# Design review: a minibinder against NudJ

The target is the bacterial phosphatase NudJ.

Target sequence: MAKREYPDCPRVGVGAVVVKEGRILLVQRAAEPNRGLWAIPGGSLELGETLKEGAEREVLEETGIVVNARHPVYAFDFFEKDREGKIRFHFVIVDLLADYVRGDLKAADDALDVRWLSPADLETVDLSASTAGILRHIKFHG

Starting minibinder: SRRGAELRRQAGERIDAIAGRLSEDALFMLRPIARRAAVSSAEGVRRMGESFIQFYQEELDPDLRERVEAALDLLIRAAAAN

The two are predicted to dock like this:
Amino acid sequence: MAKREYPDCPRVGVGAVVVKEGRILLVQRAAEPNRGLWAIPGGSLELGETLKEGAEREVLEETGIVVNARHPVYAFDFFEKDREGKIRFHFVIVDLLADYVRGDLKAADDALDVRWLSPADLETVDLSASTAGILRHIKFHG
Amino acid sequence: SRRGAELRRQAGERIDAIAGRLSEDALFMLRPIARRAAVSSAEGVRRMGESFIQFYQEELDPDLRERVEAALDLLIRAAAAN
């Protein structure tokens, strides 16, 4: 398994923007970075996956939802250093649009909660900055 | 609580004082954290603040970062006082 923490090189992360009936699919993260914050579903791209395959796999694993990934819509760097200044996380993250296909919400072991949230519902949760940024970028905000 | 509301008011003043030094996107993301401090836990506010600093780190020179961190500390303390 590729090392997520204290890597020897940047890692690629993927996320999925899934909107259904005016609500966006978000997960409450159970793991660092951003543990406890709400974010679009996503995680590490695995060796041999395309961006689309990784996004679809992460959504299914974290939420129980089957999606068809479309195209990238946002990309950014994620750095996090520990107290000693050592790089704990280093990702280049690519977020893709994805279409809902089927399934009902089922939070995975490594997600604290999973929800379909309207723009108004977003006022009631603590968002990661990167998720808030993508929501602003796609004009899905309250 | 009265203590929490006062701390949020003070944080708002600090944010307003530096608003002109932040990009529109950064300010748009920072103000909701201030609103969330009225209802979120201290840990939730701390996490949002850390996420904000990490995400906008390239536009936060050392002085501006310090001022943002001071405002976030007030918000964390406000949430703890609720």
């Amino acid at each position: 398994m590729a090392k997520r923490e204290y890597p020897d090189c940047p890692r690629v992360g993927v996320g999925a923007v899934v909107v259904k009936e005016g609500r966006i699919l978000l997960v409450q993260r159970a793991a660092e970075p951003n543990r406890g914050l709400w974010a679009i579903p996503g995680g590490s791209l695995e060796l041999g996956e395309t961006l689309k395959e990784g996004a679809e796999r992460e959504v299914l694993e974290e939420t129980g939802i089957v999606v068809n990934a479309r195209h990238p819509v946002y990309a950014f760097d994620f750095f996090e250093k520990d107290r000693e200044g050592k790089i704990r996380f280093h990702f280049v993250i690519v977020d893709l649009l994805a279409d809902y296909v089927r399934g009902d919400l089922k939070a995975a072991d490594d997600a604290l909660d999973v929800r379909w949230l309207s723009p108004a519902d977003l006022e009631t949760v603590d968002l990661s900055a990167s998720t808030a940024g993508i929501l602003r970028h796609i004009k899905f905000h309250g | 609580s009265r203590r929490g509301a006062e701390l949020r008011r003070q944080a708002g003043e600090r944010i307003d004082a530096i608003a002109g030094r932040l990009s529109e996107d950064a300010l748009f993301m920072l103000r909701p954290i201030a609103r969330r401090a009225a209802v979120s836990s201290a840990e939730g506010v701390r996490r949002m603040g850390e996420s904000f600093i990490q995400f906008y780190q390239e536009e936060l020179d050392p002085d501006l970062r310090e001022r943002v961190e001071a405002a976030l500390d007030l918000l964390i303390r406000a949430a703890a006082a609720n």

All structures, and every gain, loss or lack of change described here, are estimates from computation rather than measurements.

## Binder helices 2 and 3 against the target's loops

The first round swapped binder Arg47 to Met, and predicted affinity fell. From helix 3, the arginine had formed a salt bridge with target Glu32 and a hydrogen bond to the backbone of target Arg35. Methionine lay against the target's Gly36 and Leu37 but made neither polar link. Those links were apparently worth the cost of placing two arginines close together. The starting design remained the incumbent.

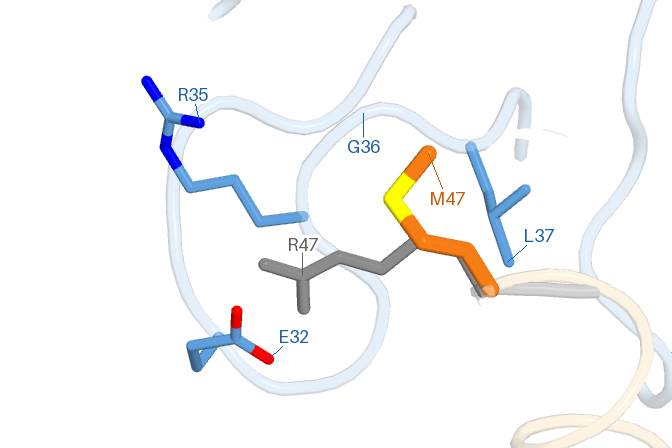
Arg47 to Met near target Glu32, Arg35, Gly36 and Leu37, with the old side chain gray, the new one orange and target residues blue. Only one of the repeated predictions is pictured each time, with dashes for its possible hydrogen bonds; some don't hold up in repeat predictions, and the text doesn't count them.

Round 2 combined binder Met29 to Gln, Pro32 to His and Gln54 to Ile, and the design ranked better. Met29 had rested on target Ala132, Gly133 and Arg136, whereas glutamine sat against Ala129 and Ala132 and hydrogen-bonded to the Ala129 backbone. His32 reached target Glu123, where proline had made no lasting contact. Ile54 gave up a hydrogen bond to the target's Phe79 backbone but kept touching Phe78 and added Glu80. Removing a proline may also have steadied helix 2, though this round could not apportion the credit. All three swaps passed into the new incumbent.

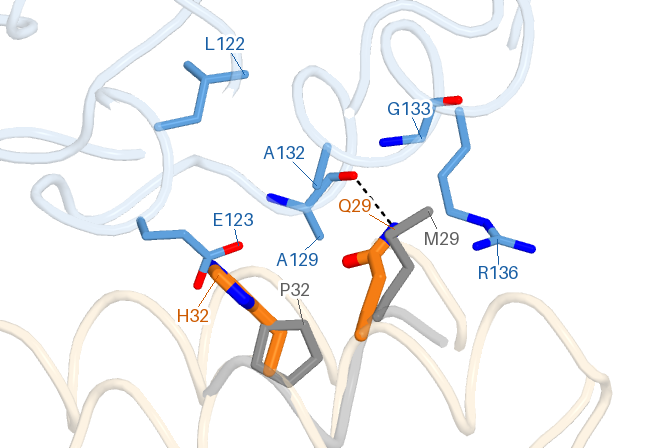
Met29 to Gln and Pro32 to His, with target Glu123, Ala129, Ala132 and Arg136.

In round 3, binder Arg36 to Gln, Arg47 to Val and Met48 to Phe together ranked far worse, and the complex could not be modelled reliably. Arg36 had hydrogen-bonded to the target backbone at Glu123, Thr124 and Val125 while forming a salt bridge with Asp126. The swaps removed that arginine and the one paired with target Glu32, and put a bulky ring where Met48 had met Asp126. Any of these could have contributed.

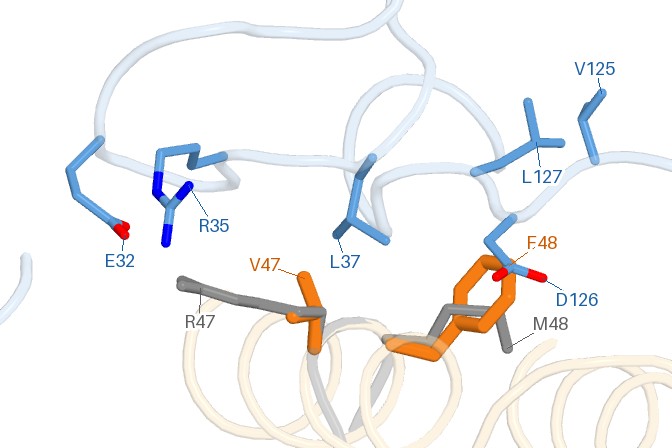
Arg47 to Val and Met48 to Phe, overlaid on the incumbent's pose near target Glu32, Arg35, Leu37 and Asp126.

Round 4 tested binder Met48 to Asn alone, which was predicted to be very harmful. The shorter side chain left target Asp126 and touched Leu37 instead, and binder Gln29 lost its hydrogen bond to target Ala129. Methionine's long, flexible, nonpolar chain probably filled a space that a small amide could not.

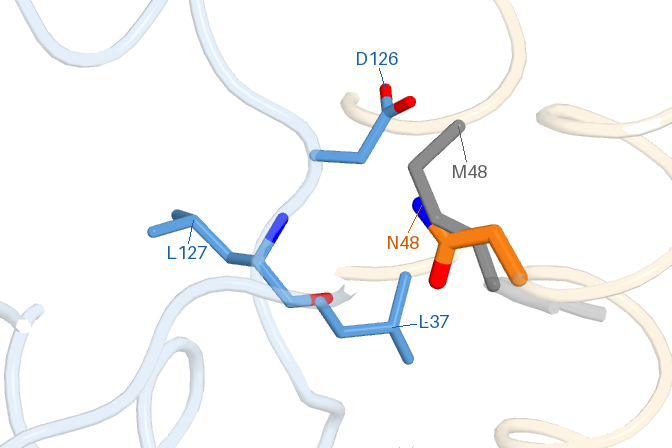
Met48 to Asn, with target Leu37, Asp126 and Leu127.

## Around target Phe79, Arg136 and Glu123

Binder Gln57 to Arg, in round 5, left predicted affinity about the same. Glutamine had hydrogen-bonded to the backbone of Phe79, on a target strand, and arginine simply leaned against that residue. Either the bond was worth little or the new contact replaced it. The incumbent stayed.

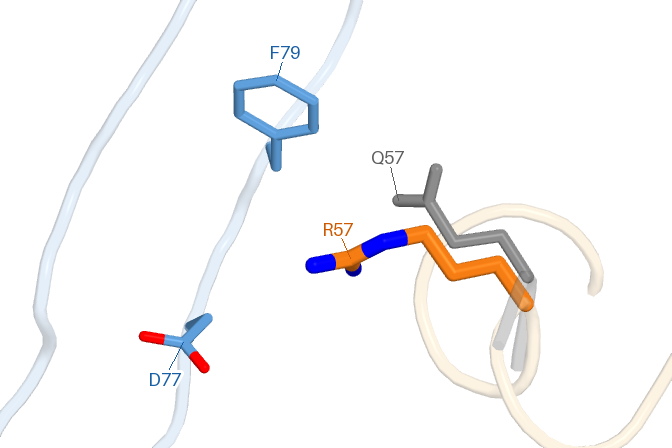
Gln57 to Arg beside target Asp77 and Phe79.

Round 6 swapped binder Phe28 to Leu, a change predicted to be harmless but no help. Both side chains lay against target Arg136, suggesting that this contact did not require an aromatic ring. Neighbouring binder Gln29 lost its bond to target Ala129 and its contact with Ala132 at no evident cost. Phe28 was retained.

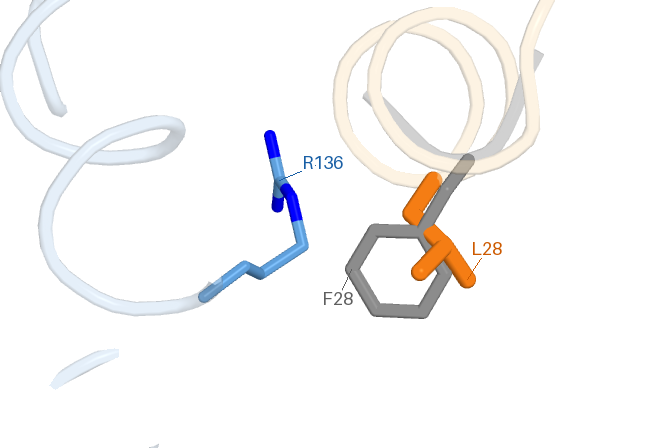
Phe28 to Leu beside target Arg136.

Round 7 brought binder Arg35 to Asn, Arg36 to Asn and Met48 to His, and the result was expected to be a far weaker binder. No dependable bound arrangement emerged. Binder Arg35 had only grazed target Glu123, so the likelier causes were the loss of Arg36's polar network and of Met48, both of which had engaged target Asp126.

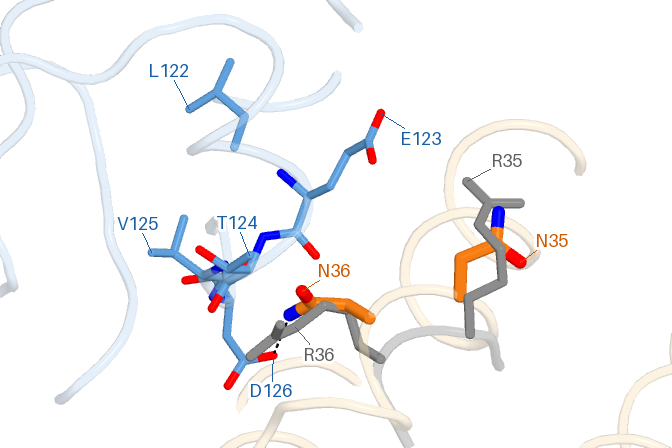
Arg35 to Asn and Arg36 to Asn, with the target stretch from Leu122 to Asp126.

With binder Gln57 to Lys in round 8, the ranking was essentially unchanged. Like arginine before it, lysine traded the backbone hydrogen bond for simple contact with target Phe79. A positive charge here seemed neither useful nor costly, and Gln57 stayed.

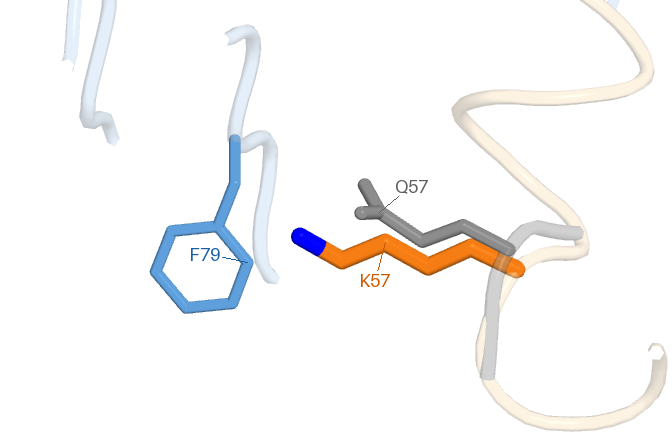
Gln57 to Lys beside target Phe79.

## Target Ala129 and the neighbouring surfaces

Round 9 joined binder Phe28 to Leu, Ser51 to Ala and Gln57 to Met, and predicted affinity fell sharply. The Ser51 hydroxyl had linked target Asn34 to the backbone of Ala129. Alanine, lacking that group, only brushed them. Met57 made no persistent contact, while Leu28 still met target Arg136. Since Leu28 had been harmless alone and position 57 had tolerated other swaps, the missing hydroxyl was the leading suspect, although it was not isolated.

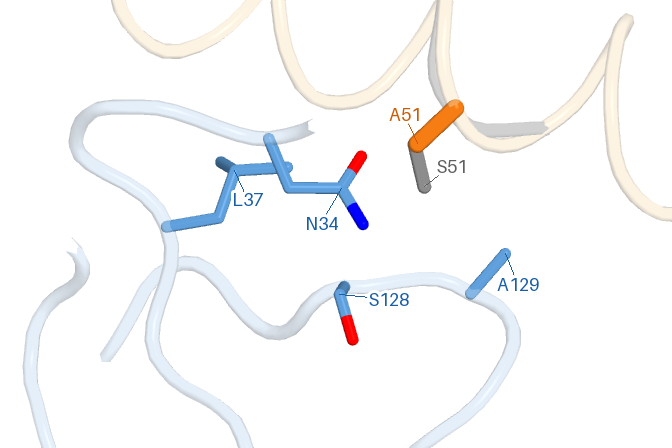
Ser51 to Ala, with target Asn34, Leu37, Ser128 and Ala129.

In round 10, binder Gln29 to Glu, His32 to Arg and Gly44 to Ile ranked about level with the incumbent. Glu29 still touched target Ala129 but lost the hydrogen bond and the Ala132 contact. Arg32 exchanged target Glu123 for Leu127, bonding to its backbone. Ile44 reached the target's Gly36 and Asp126, in a region glycine had scarcely touched. Gains and losses may have cancelled, and none of the swaps was kept.

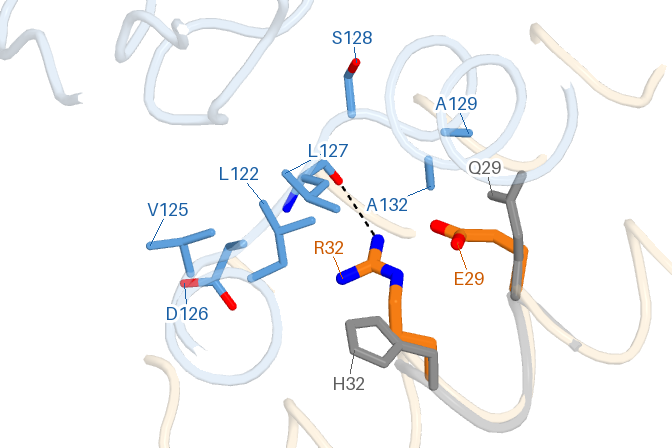
Gln29 to Glu and His32 to Arg, with target Val125, Leu127, Ala129 and Ala132.

Round 11 changed binder Phe55 to Ile, and the design was predicted to bind about as well. Isoleucine preserved the contacts with target Phe76, Ala129 and Ser130 and added Phe78. This largely nonpolar patch apparently accepted a branched aliphatic group as readily as a ring, but the extra contact earned nothing, so Phe55 remained.

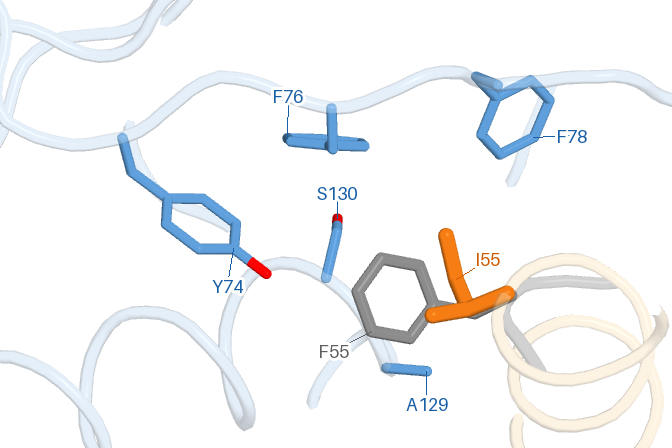
Phe55 to Ile among target Phe76, Phe78, Ala129 and Ser130.

Binder Phe28 to Leu, Ser51 to Gly and Gln57 to Leu, tried in round 12, ranked worse. Glycine could make neither of serine's hydrogen bonds to target Asn34 and Ala129, Leu57 had no stable partner, and Leu28 stayed on target Arg136. The result again pointed toward Ser51. New backbone-mediated hydrogen bonds from binder helix 2 to target Val125, Leu127 and Arg136 may have softened the loss, but the contacts did not fully explain why it was milder than in round 9.

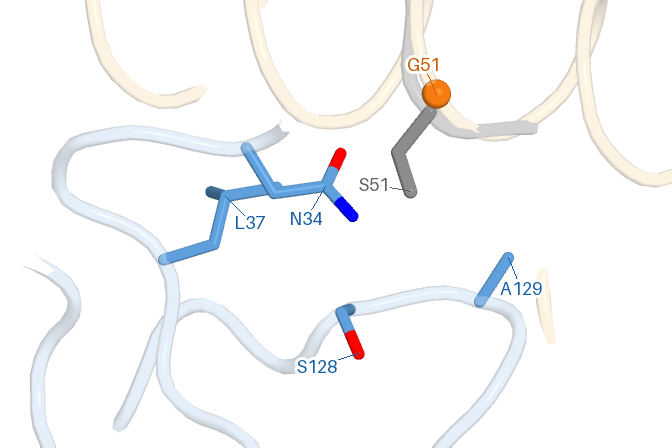
Ser51 to Gly, with target Asn34, Leu37, Ser128 and Ala129.

Round 13 applied binder Phe28 to Glu, Arg36 to Ile and Ser51 to His, and the variant was predicted to bind far worse. Its position on the target was too uncertain to read contacts from. Isoleucine could not reproduce Arg36's polar bonds, and histidine may have been too large for serine's place between target Asn34 and Ala129. Any attraction between Glu28 and target Arg136 did not rescue the combination.

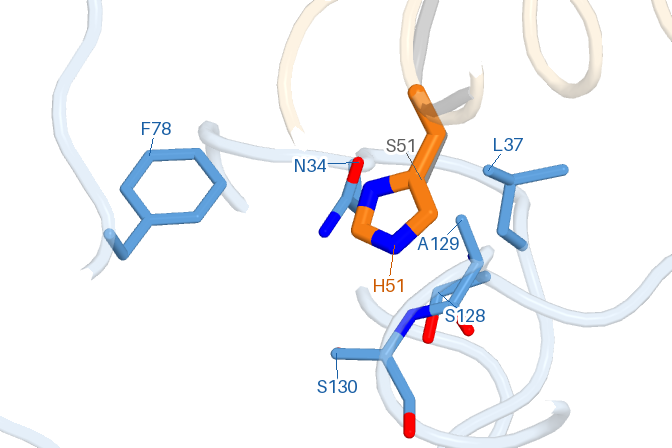
Ser51 to His, overlaid on the incumbent's pose near target Asn34, Phe78, Ala129 and Ser130.

Swapping binder Ile54 to Glu in round 14 was predicted to be neutral. Glutamate stayed against target Phe78 and lost contact with Glu80, a residue of like charge. Tolerance of such different chemistry suggested a partly exposed position, and hinted that Ile54 had not been the main source of the round 2 gain. The incumbent kept its isoleucine.

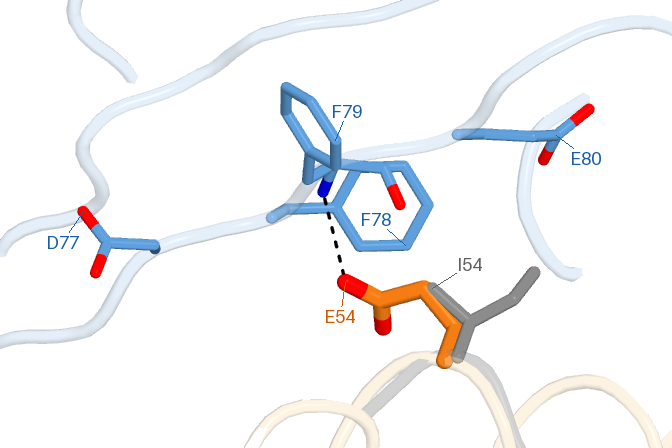
Ile54 to Glu along the target strand from Asp77 to Glu80.

In round 15, binder Arg36 to Tyr, Arg47 to Tyr and Phe55 to Ile lowered predicted affinity steeply, leaving no trustworthy model of the complex. Ile55 had been harmless alone, which implicated the tyrosines. Their rigid, uncharged rings could not have replaced the salt bridges to target Asp126 and Glu32.

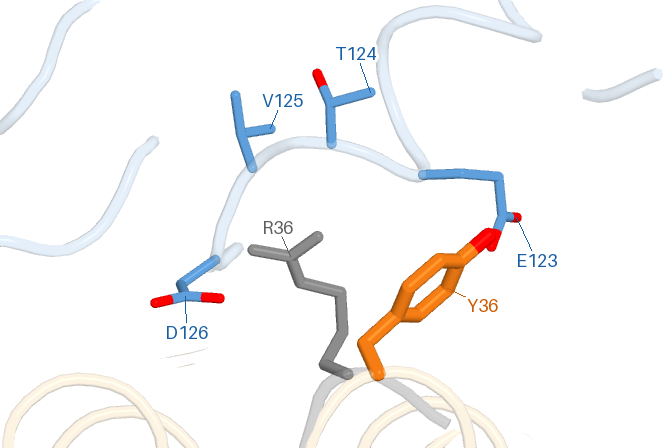
Arg36 to Tyr, overlaid on the incumbent's pose near target Glu123, Thr124, Val125 and Asp126.

## Binder helix 2 along target residues 123 to 132

Round 16 took binder Gln29 to Met, restoring the starting residue, and predicted affinity rose. Methionine gave up the hydrogen bond to target Ala129 but covered Ser128, Ala129 and Ala132. Binder Phe28 picked up target Ala132 and His141, and binder His32 left target Glu123 and bonded to the Val125 backbone. A nonpolar chain probably suited this alanine-rich surface better than an amide. This also implied that the round 2 gain had come from His32, Ile54 or both. The variant became the incumbent.

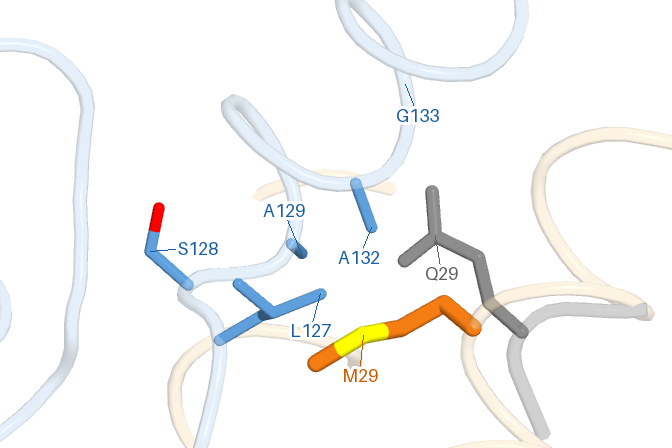
Gln29 to Met, with target Leu127, Ser128, Ala129, Ala132 and Gly133.

Round 17 changed only binder Arg36 to His, and the design ranked far worse. Histidine still hydrogen-bonded to the target backbone at Glu123 and Val125, but lost the bond to Thr124 and replaced the Asp126 salt bridge with a hydrogen bond. Binder His32 also lost its bonds to target Val125 and Leu127. Arginine's reach and charge therefore appeared important, consistent with every combination that had removed it. The swap was rejected.

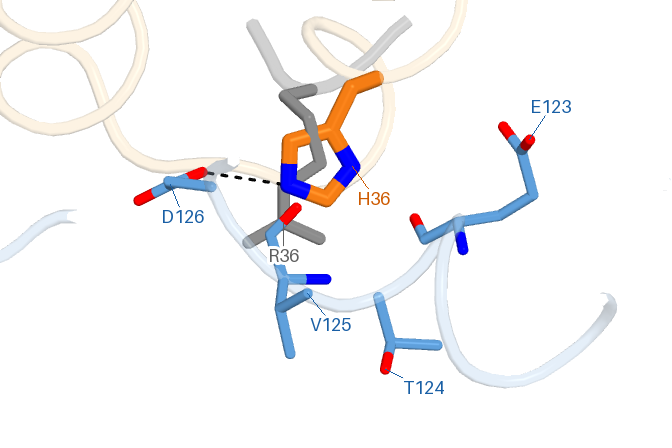
Arg36 to His, with target Glu123, Thr124, Val125 and Asp126.

## What NudJ wants from a binder

The best design was the round 16 incumbent, which differed from the start only by Pro32 to His and Gln54 to Ile. It ranked far better than the start, and its interface was predicted with confidence.

Final sequence: SRRGAELRRQAGERIDAIAGRLSEDALFMLRHIARRAAVSSAEGVRRMGESFIIFYQEELDPDLRERVEAALDLLIRAAAAN

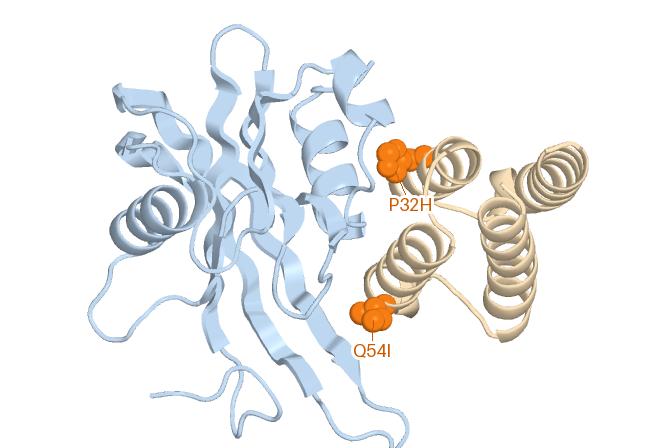
The final complex, with the target pale blue, the binder pale orange and side chains that differ from the start shown as orange spheres.

The predictions favor arginine at binder position 36, gripping the target backbone from Glu123 to Val125 and pairing with Asp126, with Met48 against that same aspartate. They also favor Arg47 opposite target Glu32 and, on evidence from combined swaps only, a small hydroxyl at binder 51 linking target Asn34 and Ala129.

On helix 2, the models prefer nonpolar Met29 to glutamine over the target's alanines, and support His32 beside the backbone of target Val125 and Leu127. Binder positions 28 and 55 accepted either aromatic or aliphatic hydrophobic groups, while 54 and 57 tolerated charge and look the most flexible. Binder Glu24 and Asp25, paired with target Arg136, and Ser40, bonded to target Asp126, were never varied.

The swaps to avoid, on these predictions, are those that remove the charge at binder 36 or 47, put a short polar residue at 48, or take the hydroxyl from 51.